# Designing a minibinder for antitoxin HicB

The target is antitoxin HicB from Rothia dentocariosa.

Target sequence: MSIPREELYTYRVEWSEEDQEFVGTVAEFPSLSCLADSSLDALSGIQQVVLQAIGILGEEGKPVPEPYRLRQEPPTHSQDRFFGW

Starting minibinder, 94 residues: DEEIEEYLIALIITVRQAMSLISRKDLSKGEAKYKKRFFNRQFNRFYNRLLRVLEEEEDLDEEYKEYVLKALEILKNKFKKLIKIIEEIIEELQ

Here is the predicted structure of the unmutated complex.
């Protein structure tokens, strides 16, 4: 089973009093954001921004950040059966 | 610097999204007005943040800083042209 990488990033949607709009952000790309009139549109918008950012990085041969939820320390012994640690 | 690169990418994406909008055949006047505001806010947000980073970075290589400033000028000029096209589209829509 293959899950699109942009679905695995850590997104946040908040109301911005300064902007009077919802703002979508993503932890793995701290400088990216998307303003929108609804929380759903902000989430969809930031996911589209991330998808395009991955494309640009790939075209330039640059590394794409690994989603935080997939990051594990290199094993010194098997610990991949533990979760919630 | 990864922060600078991400802001440049965000600006490129905003320009690409504006280019995609002007190609749409199903665009209403209301949607065009909303998207014009949306793109202006997105572009200005990233543009101003990147300028602030460039101003505050003390150890930034001068040649790299000049490269980024040149890229910003190109992106801003292209974005201004796209906004003008969107304004013309808005005037033509009912």

Every gain, loss or lack of change described here, like every structure, is computed rather than measured.

## Around the target's D19, S31 and S33

What happens when the starting binder receives A10T in helix 1 and R45A in helix 2? The A10T/R45A variant ranks lower. The binder's R45 forms a salt bridge with the target's D19, hydrogen-bonds to its S33 and rests against its L35, whereas alanine only grazes L35. Binder R41 also loses its salt bridge to D19, and T10 makes little contact. Losing the arginine is the likelier cause, although the mutations are not separated. The parent sequence, meaning the best design so far, remains the starting one.

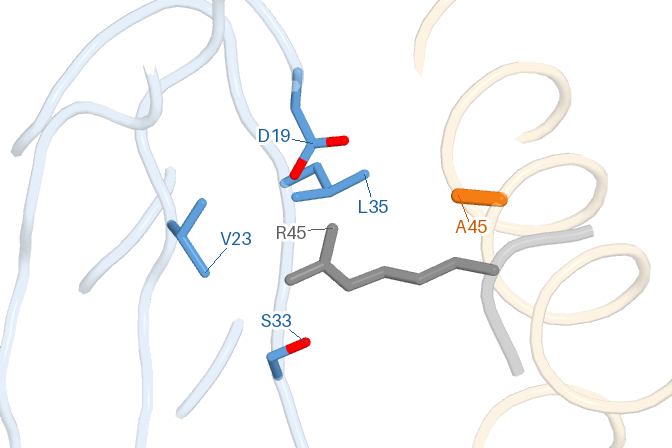
R45A beside target D19, S33 and L35, with the old side chain in gray, the new one in orange and target residues in blue. Throughout, dashed lines are the polar contacts of just the one model drawn; the description keeps to bonds found in a majority of the models.

How does a smaller ring fare in helix 1, with Y7H? It is predicted to be very harmful. The binder's Y7 lies against S31 in a target loop, and with histidine the binder can no longer be placed reliably. The broader tyrosine ring may be needed to cover this spot.

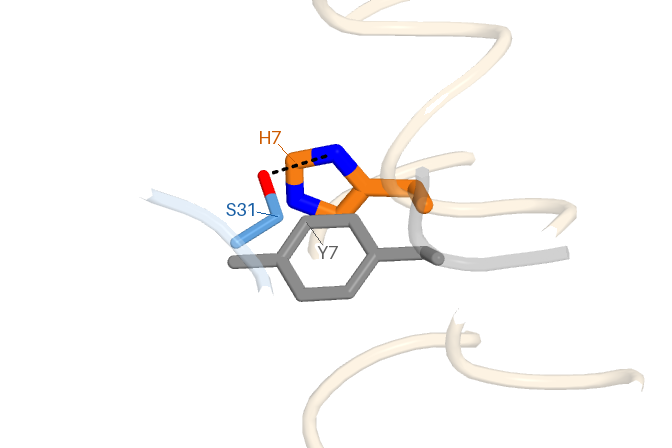
Y7H next to the target's S31.

What does R41A do in helix 2? The modelled interface deteriorates sharply. The binder's R41 forms salt bridges with target D19 and E21 and a hydrogen bond to the D19 backbone. Alanine can do none of this, and the variant has no dependable binding geometry, which suggests that this acidic patch needs a positive partner.

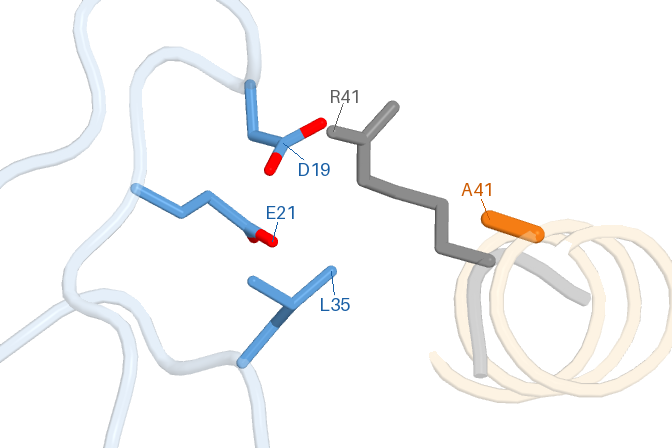
R41A with target D19, E21 and L35.

## Helix 1 and the target's helix

Does removing one carbon with I13V matter? It does, and the modelled interface improves. The binder's I13 contacts V49, Q52, A53 and I56 on the target's helix, while valine keeps only V49 and Q52. Binder R41 also gives up its salt bridge to target D19. A smaller hydrophobic group may fit more comfortably, but the contacts alone do not explain the gain. I13V joins the parent sequence.

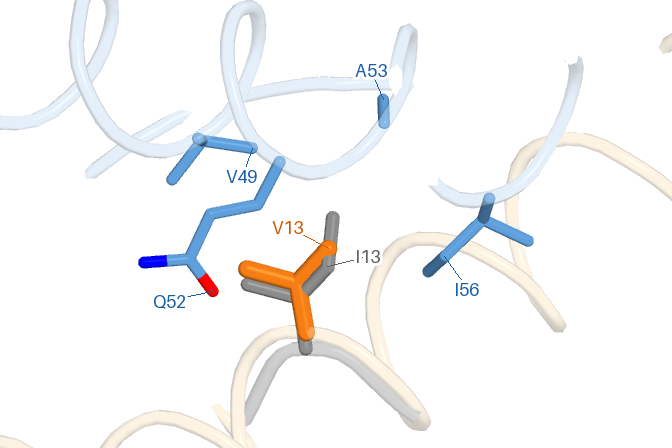
I13V facing target V49, Q52, A53 and I56.

What about E5Y, near the beginning of helix 1? This mutation is predicted to destabilize the complex. The binder's E5 sits near the like charge of target E60 but forms a salt bridge with target K62. Tyrosine hydrogen-bonds to E60 and leans on the target's L57 and K62. Those gains apparently fail to repay the lost salt bridge and a disturbance in helix 2, where binder Q42 loses its hydrogen bonds to the backbone of target S33 and L35.

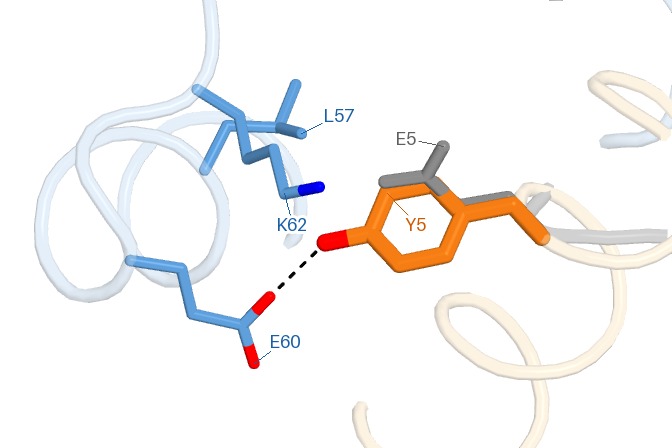
E5Y among target L57, E60 and K62.

## The target's strands and loops

How does helix 2 respond to F38Y/R45N? The variant ranks below the parent sequence. Binder Y38 contacts target C34 just as phenylalanine does, but N45 only brushes target S33 and loses arginine's contacts with D19 and L35. The shorter, uncharged side chain at position 45 is the probable cause.

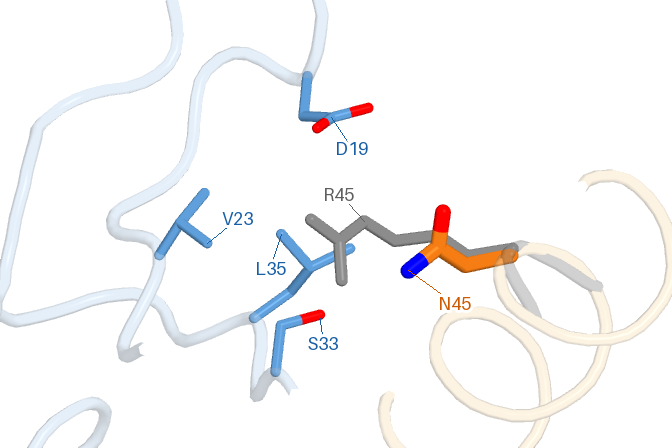
R45N with target D19, V23, S33 and L35.

Can glutamine serve at that position, with R45Q alone? The modelled interface deteriorates badly. Binder Q45 still lies against target L35, but the salt bridge to D19 and the hydrogen bond to S33 disappear. Binder Q42 also loses its hold on the target backbone, so arginine may help seat this whole stretch of helix.

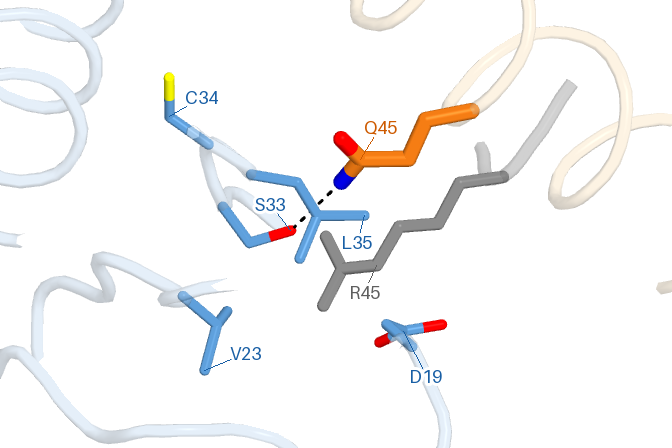
R45Q near target D19, S33, C34 and L35.

What follows from reversing a charge in helix 1 with E6R? The mutation is predicted to destabilize the complex severely. The binder's E6 fits against target F29 and S31 and hydrogen-bonds to the S31 backbone. The arginine variant yields no trustworthy model of the complex, plausibly because a bulky hydrogen-bond donor cannot replace an acceptor at this loop.

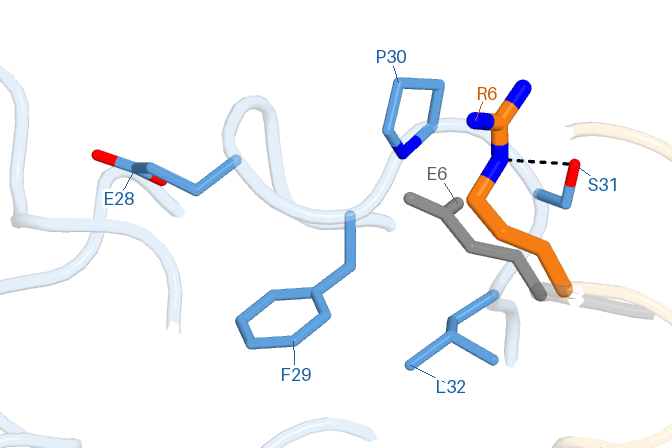
E6R beside target E28, F29, P30, S31 and L32.

And the same reversal one turn earlier, E3R? It is predicted to be harmless. Either side chain only skims target S31, and an added hydrogen bond from binder E6 to S31 brings no clear benefit. Charge seems to matter little at this fringe, and the parent sequence keeps E3.

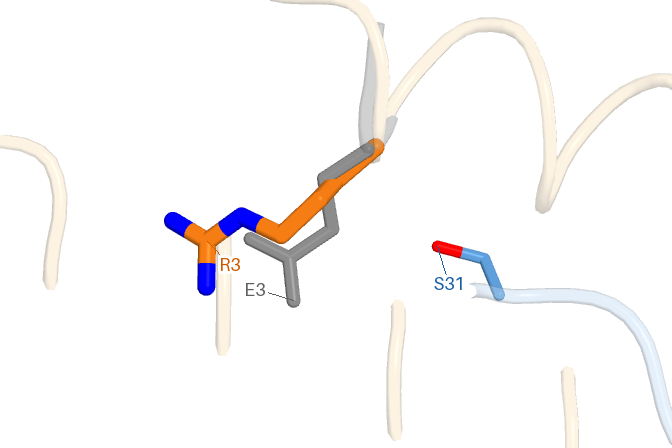
E3R and the target's S31.

Does a more hydrophobic helix 1, with E6L/I9F, suit the target? This variant ranks far lower, and its placement is uncertain. Leucine cannot make binder E6's hydrogen bond to target S31, and phenylalanine may be too bulky where binder I9 nestles against target A53, I56 and L57. Either mutation, or both, could be responsible.

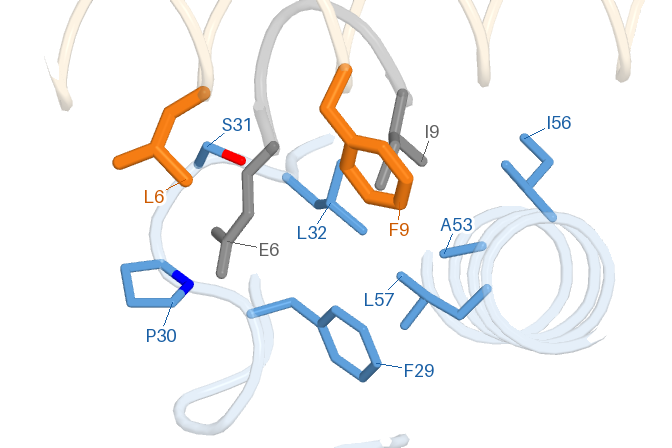
E6L/I9F with target F29, S31, A53, I56 and L57.

What does R45N do without F38Y? Alone, it is predicted to be very harmful. Binder N45 hydrogen-bonds to target S33, but the salt bridge to target D19 is gone, and binder Q42 loses its backbone hydrogen bonds, as with R45Q. Those bonds survive in F38Y/R45N, whose penalty is milder, so Y38 may cushion the loss of arginine.

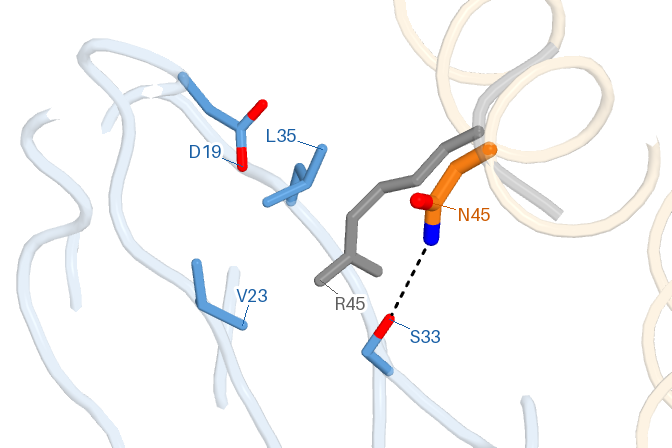
R45N among target D19, V23, S33 and L35.

Are arginine and lysine interchangeable in R41K? Here they nearly are, as the ranking is about unchanged. Binder K41 loses the hydrogen bond to the target's D19 backbone but retains the salt bridge with its E21. Set beside R41A, this suggests that positive charge is the essential feature. The parent sequence retains R41.

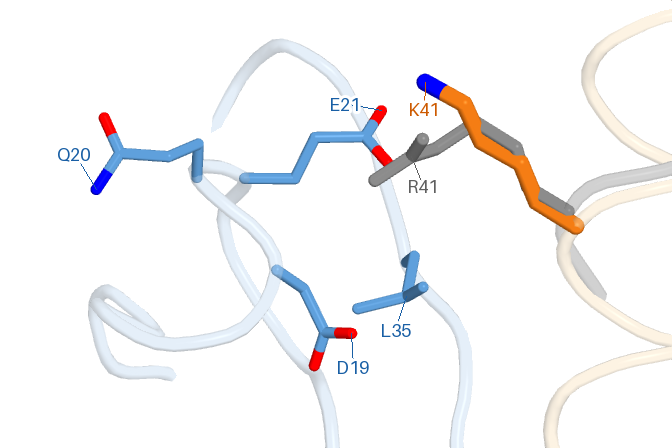
R41K with target D19, Q20, E21 and L35.

## Around the target's Q52 and E59

What comes of changing helices 1 and 2 together with Q17T/F46E? The pair is predicted to destabilize the complex greatly. In the parent sequence, binder Q17 rests on target Q52 and binder F46 on target S33. The variant gives no reliable arrangement to inspect. Threonine may be too short, or glutamate unwelcome near an acidic target, and the two effects cannot be told apart.

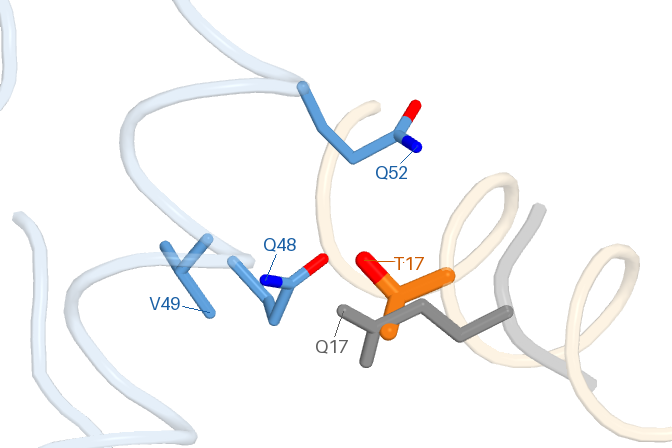
Q17T near target Q48, V49 and Q52.

How does the single mutation Q17D fare? It ranks much lower, even though binder D17 forms a hydrogen bond to target Q52 in place of glutamine's packing. The contacts do not account for so large a drop. Aspartate, like threonine, is shorter than glutamine and less favorable in a helix, which may contribute.

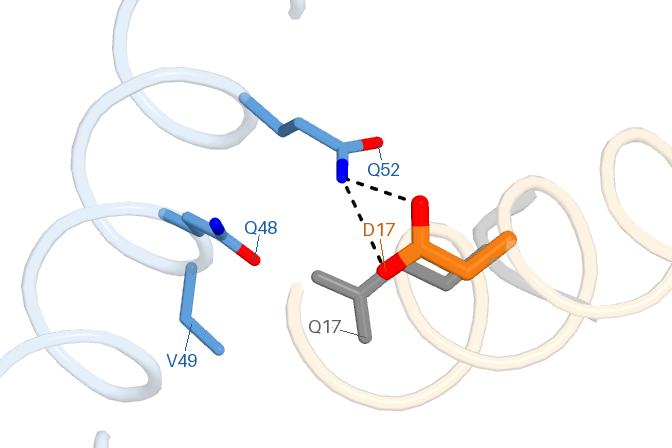
Q17D facing target Q48, V49 and Q52.

Can lysine replace the neighboring arginine, with R16K? The modelled interface deteriorates. The binder's R16 lies along target I56 and forms a salt bridge with target E59, while lysine scarcely reaches either. Unlike position 41, this site seems to need arginine's length and broad tip as well as its charge.

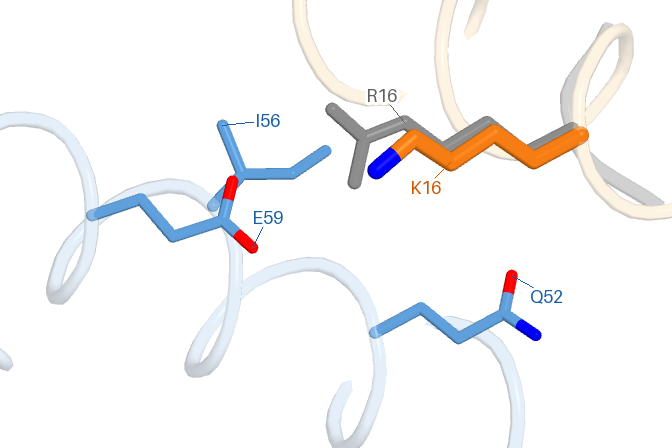
R16K beside target Q52, I56 and E59.

## Helix 2 along the target's S33 to L35

Does binder position 38 need a ring, or will F38L do? The predicted effect is neutral. Leucine contacts target L35 where phenylalanine contacts C34. Meanwhile binder R41 regains its salt bridge to target D19, binder Y34 bonds to the backbone of target D37, and binder Q42 loses its bond to target S33. These changes may cancel out, and F38 stays in the parent sequence.

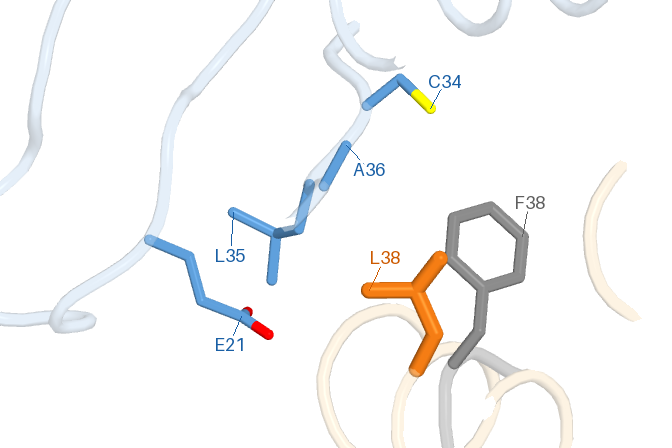
F38L with target E21, C34, L35 and A36.

What is the effect of R41I/F46Y? The modelled interface deteriorates steeply. Binder I41 settles against target L35 but abandons D19 and E21, while binder Y46 gains a hydrogen bond to the backbone of target S33. Neither mutation is tested alone, but blaming the lost charge fits both R41A and R41K.

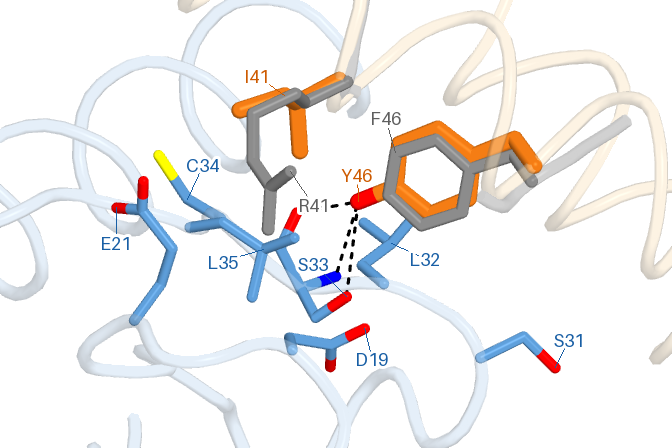
R41I/F46Y with target D19, E21, S33 and L35.

How about Q42N/L69E, in helices 2 and 3? Together they are predicted to stabilize the complex. Binder N42 keeps the hydrogen bond to the target's L35 backbone, drops the one to S33 and fits against L35 itself. Binder position 69 has no lasting contact with the target as either residue. The shorter amide may sit more snugly on the strand, or E69 may act indirectly, so neither can take the credit. Both enter the parent sequence.

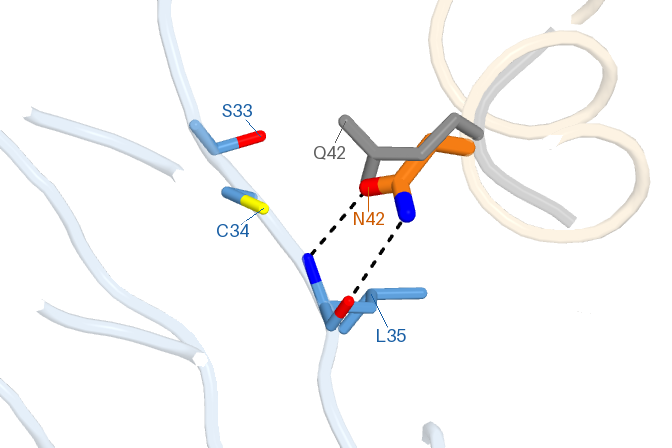
Q42N alongside target S33, C34 and L35.

What happens when F46S exchanges a large ring for a small polar group? The mutation is predicted to be helpful and is carried forward. Binder F46 touches target S33, whereas S46 makes no persistent contact, so the contacts offer no direct explanation. Removing bulk may let helix 2 settle more easily.

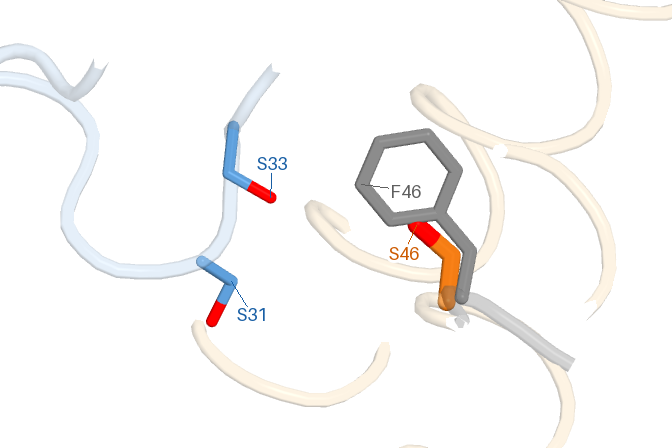
F46S near target S31 and S33.

## What the target wants from a binder

The best design is I13V/Q42N/F46S/L69E. It ranks far higher than the start, and its interface is predicted with confidence.

Final sequence: DEEIEEYLIALIVTVRQAMSLISRKDLSKGEAKYKKRFFNRNFNRSYNRLLRVLEEEEDLDEEYKEYVEKALEILKNKFKKLIKIIEEIIEELQ

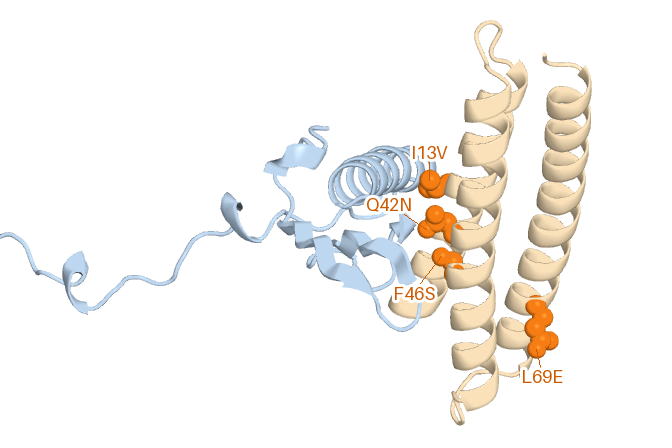
The final complex, with the target in pale blue, the binder in pale orange and the side chains changed by I13V/Q42N/F46S/L69E as orange spheres.

On binder helix 1, the predictions favor aliphatic side chains against the target's helix: I9, I12 and a compact valine at 13. Around them, binder E5 pairs with target K62, R16 reaches target E59, and Q17 rests on target Q52. At the target's S31 loop, they favor keeping the binder's glutamate at 6 and tyrosine at 7, while position 3 tolerates either charge.

On binder helix 2, they favor positive charge facing the target's D19 and E21, with arginine or lysine at 41 and arginine at 45. Position 38 accepts phenylalanine or leucine, and position 46 does better with serine than with phenylalanine. An amide at 42 bonds to the target's L35 backbone, with asparagine favored when accompanied by E69.

The predictions argue against neutralizing binder positions 41 or 45, reversing the charge at 6, putting tyrosine at 5, or shortening the side chains at 7, 16 and 17. They also caution against judging a mutation by the contacts it adds, since variants with new hydrogen bonds can rank lower, while smaller side chains at 13 and 46 rank higher despite touching less of the target.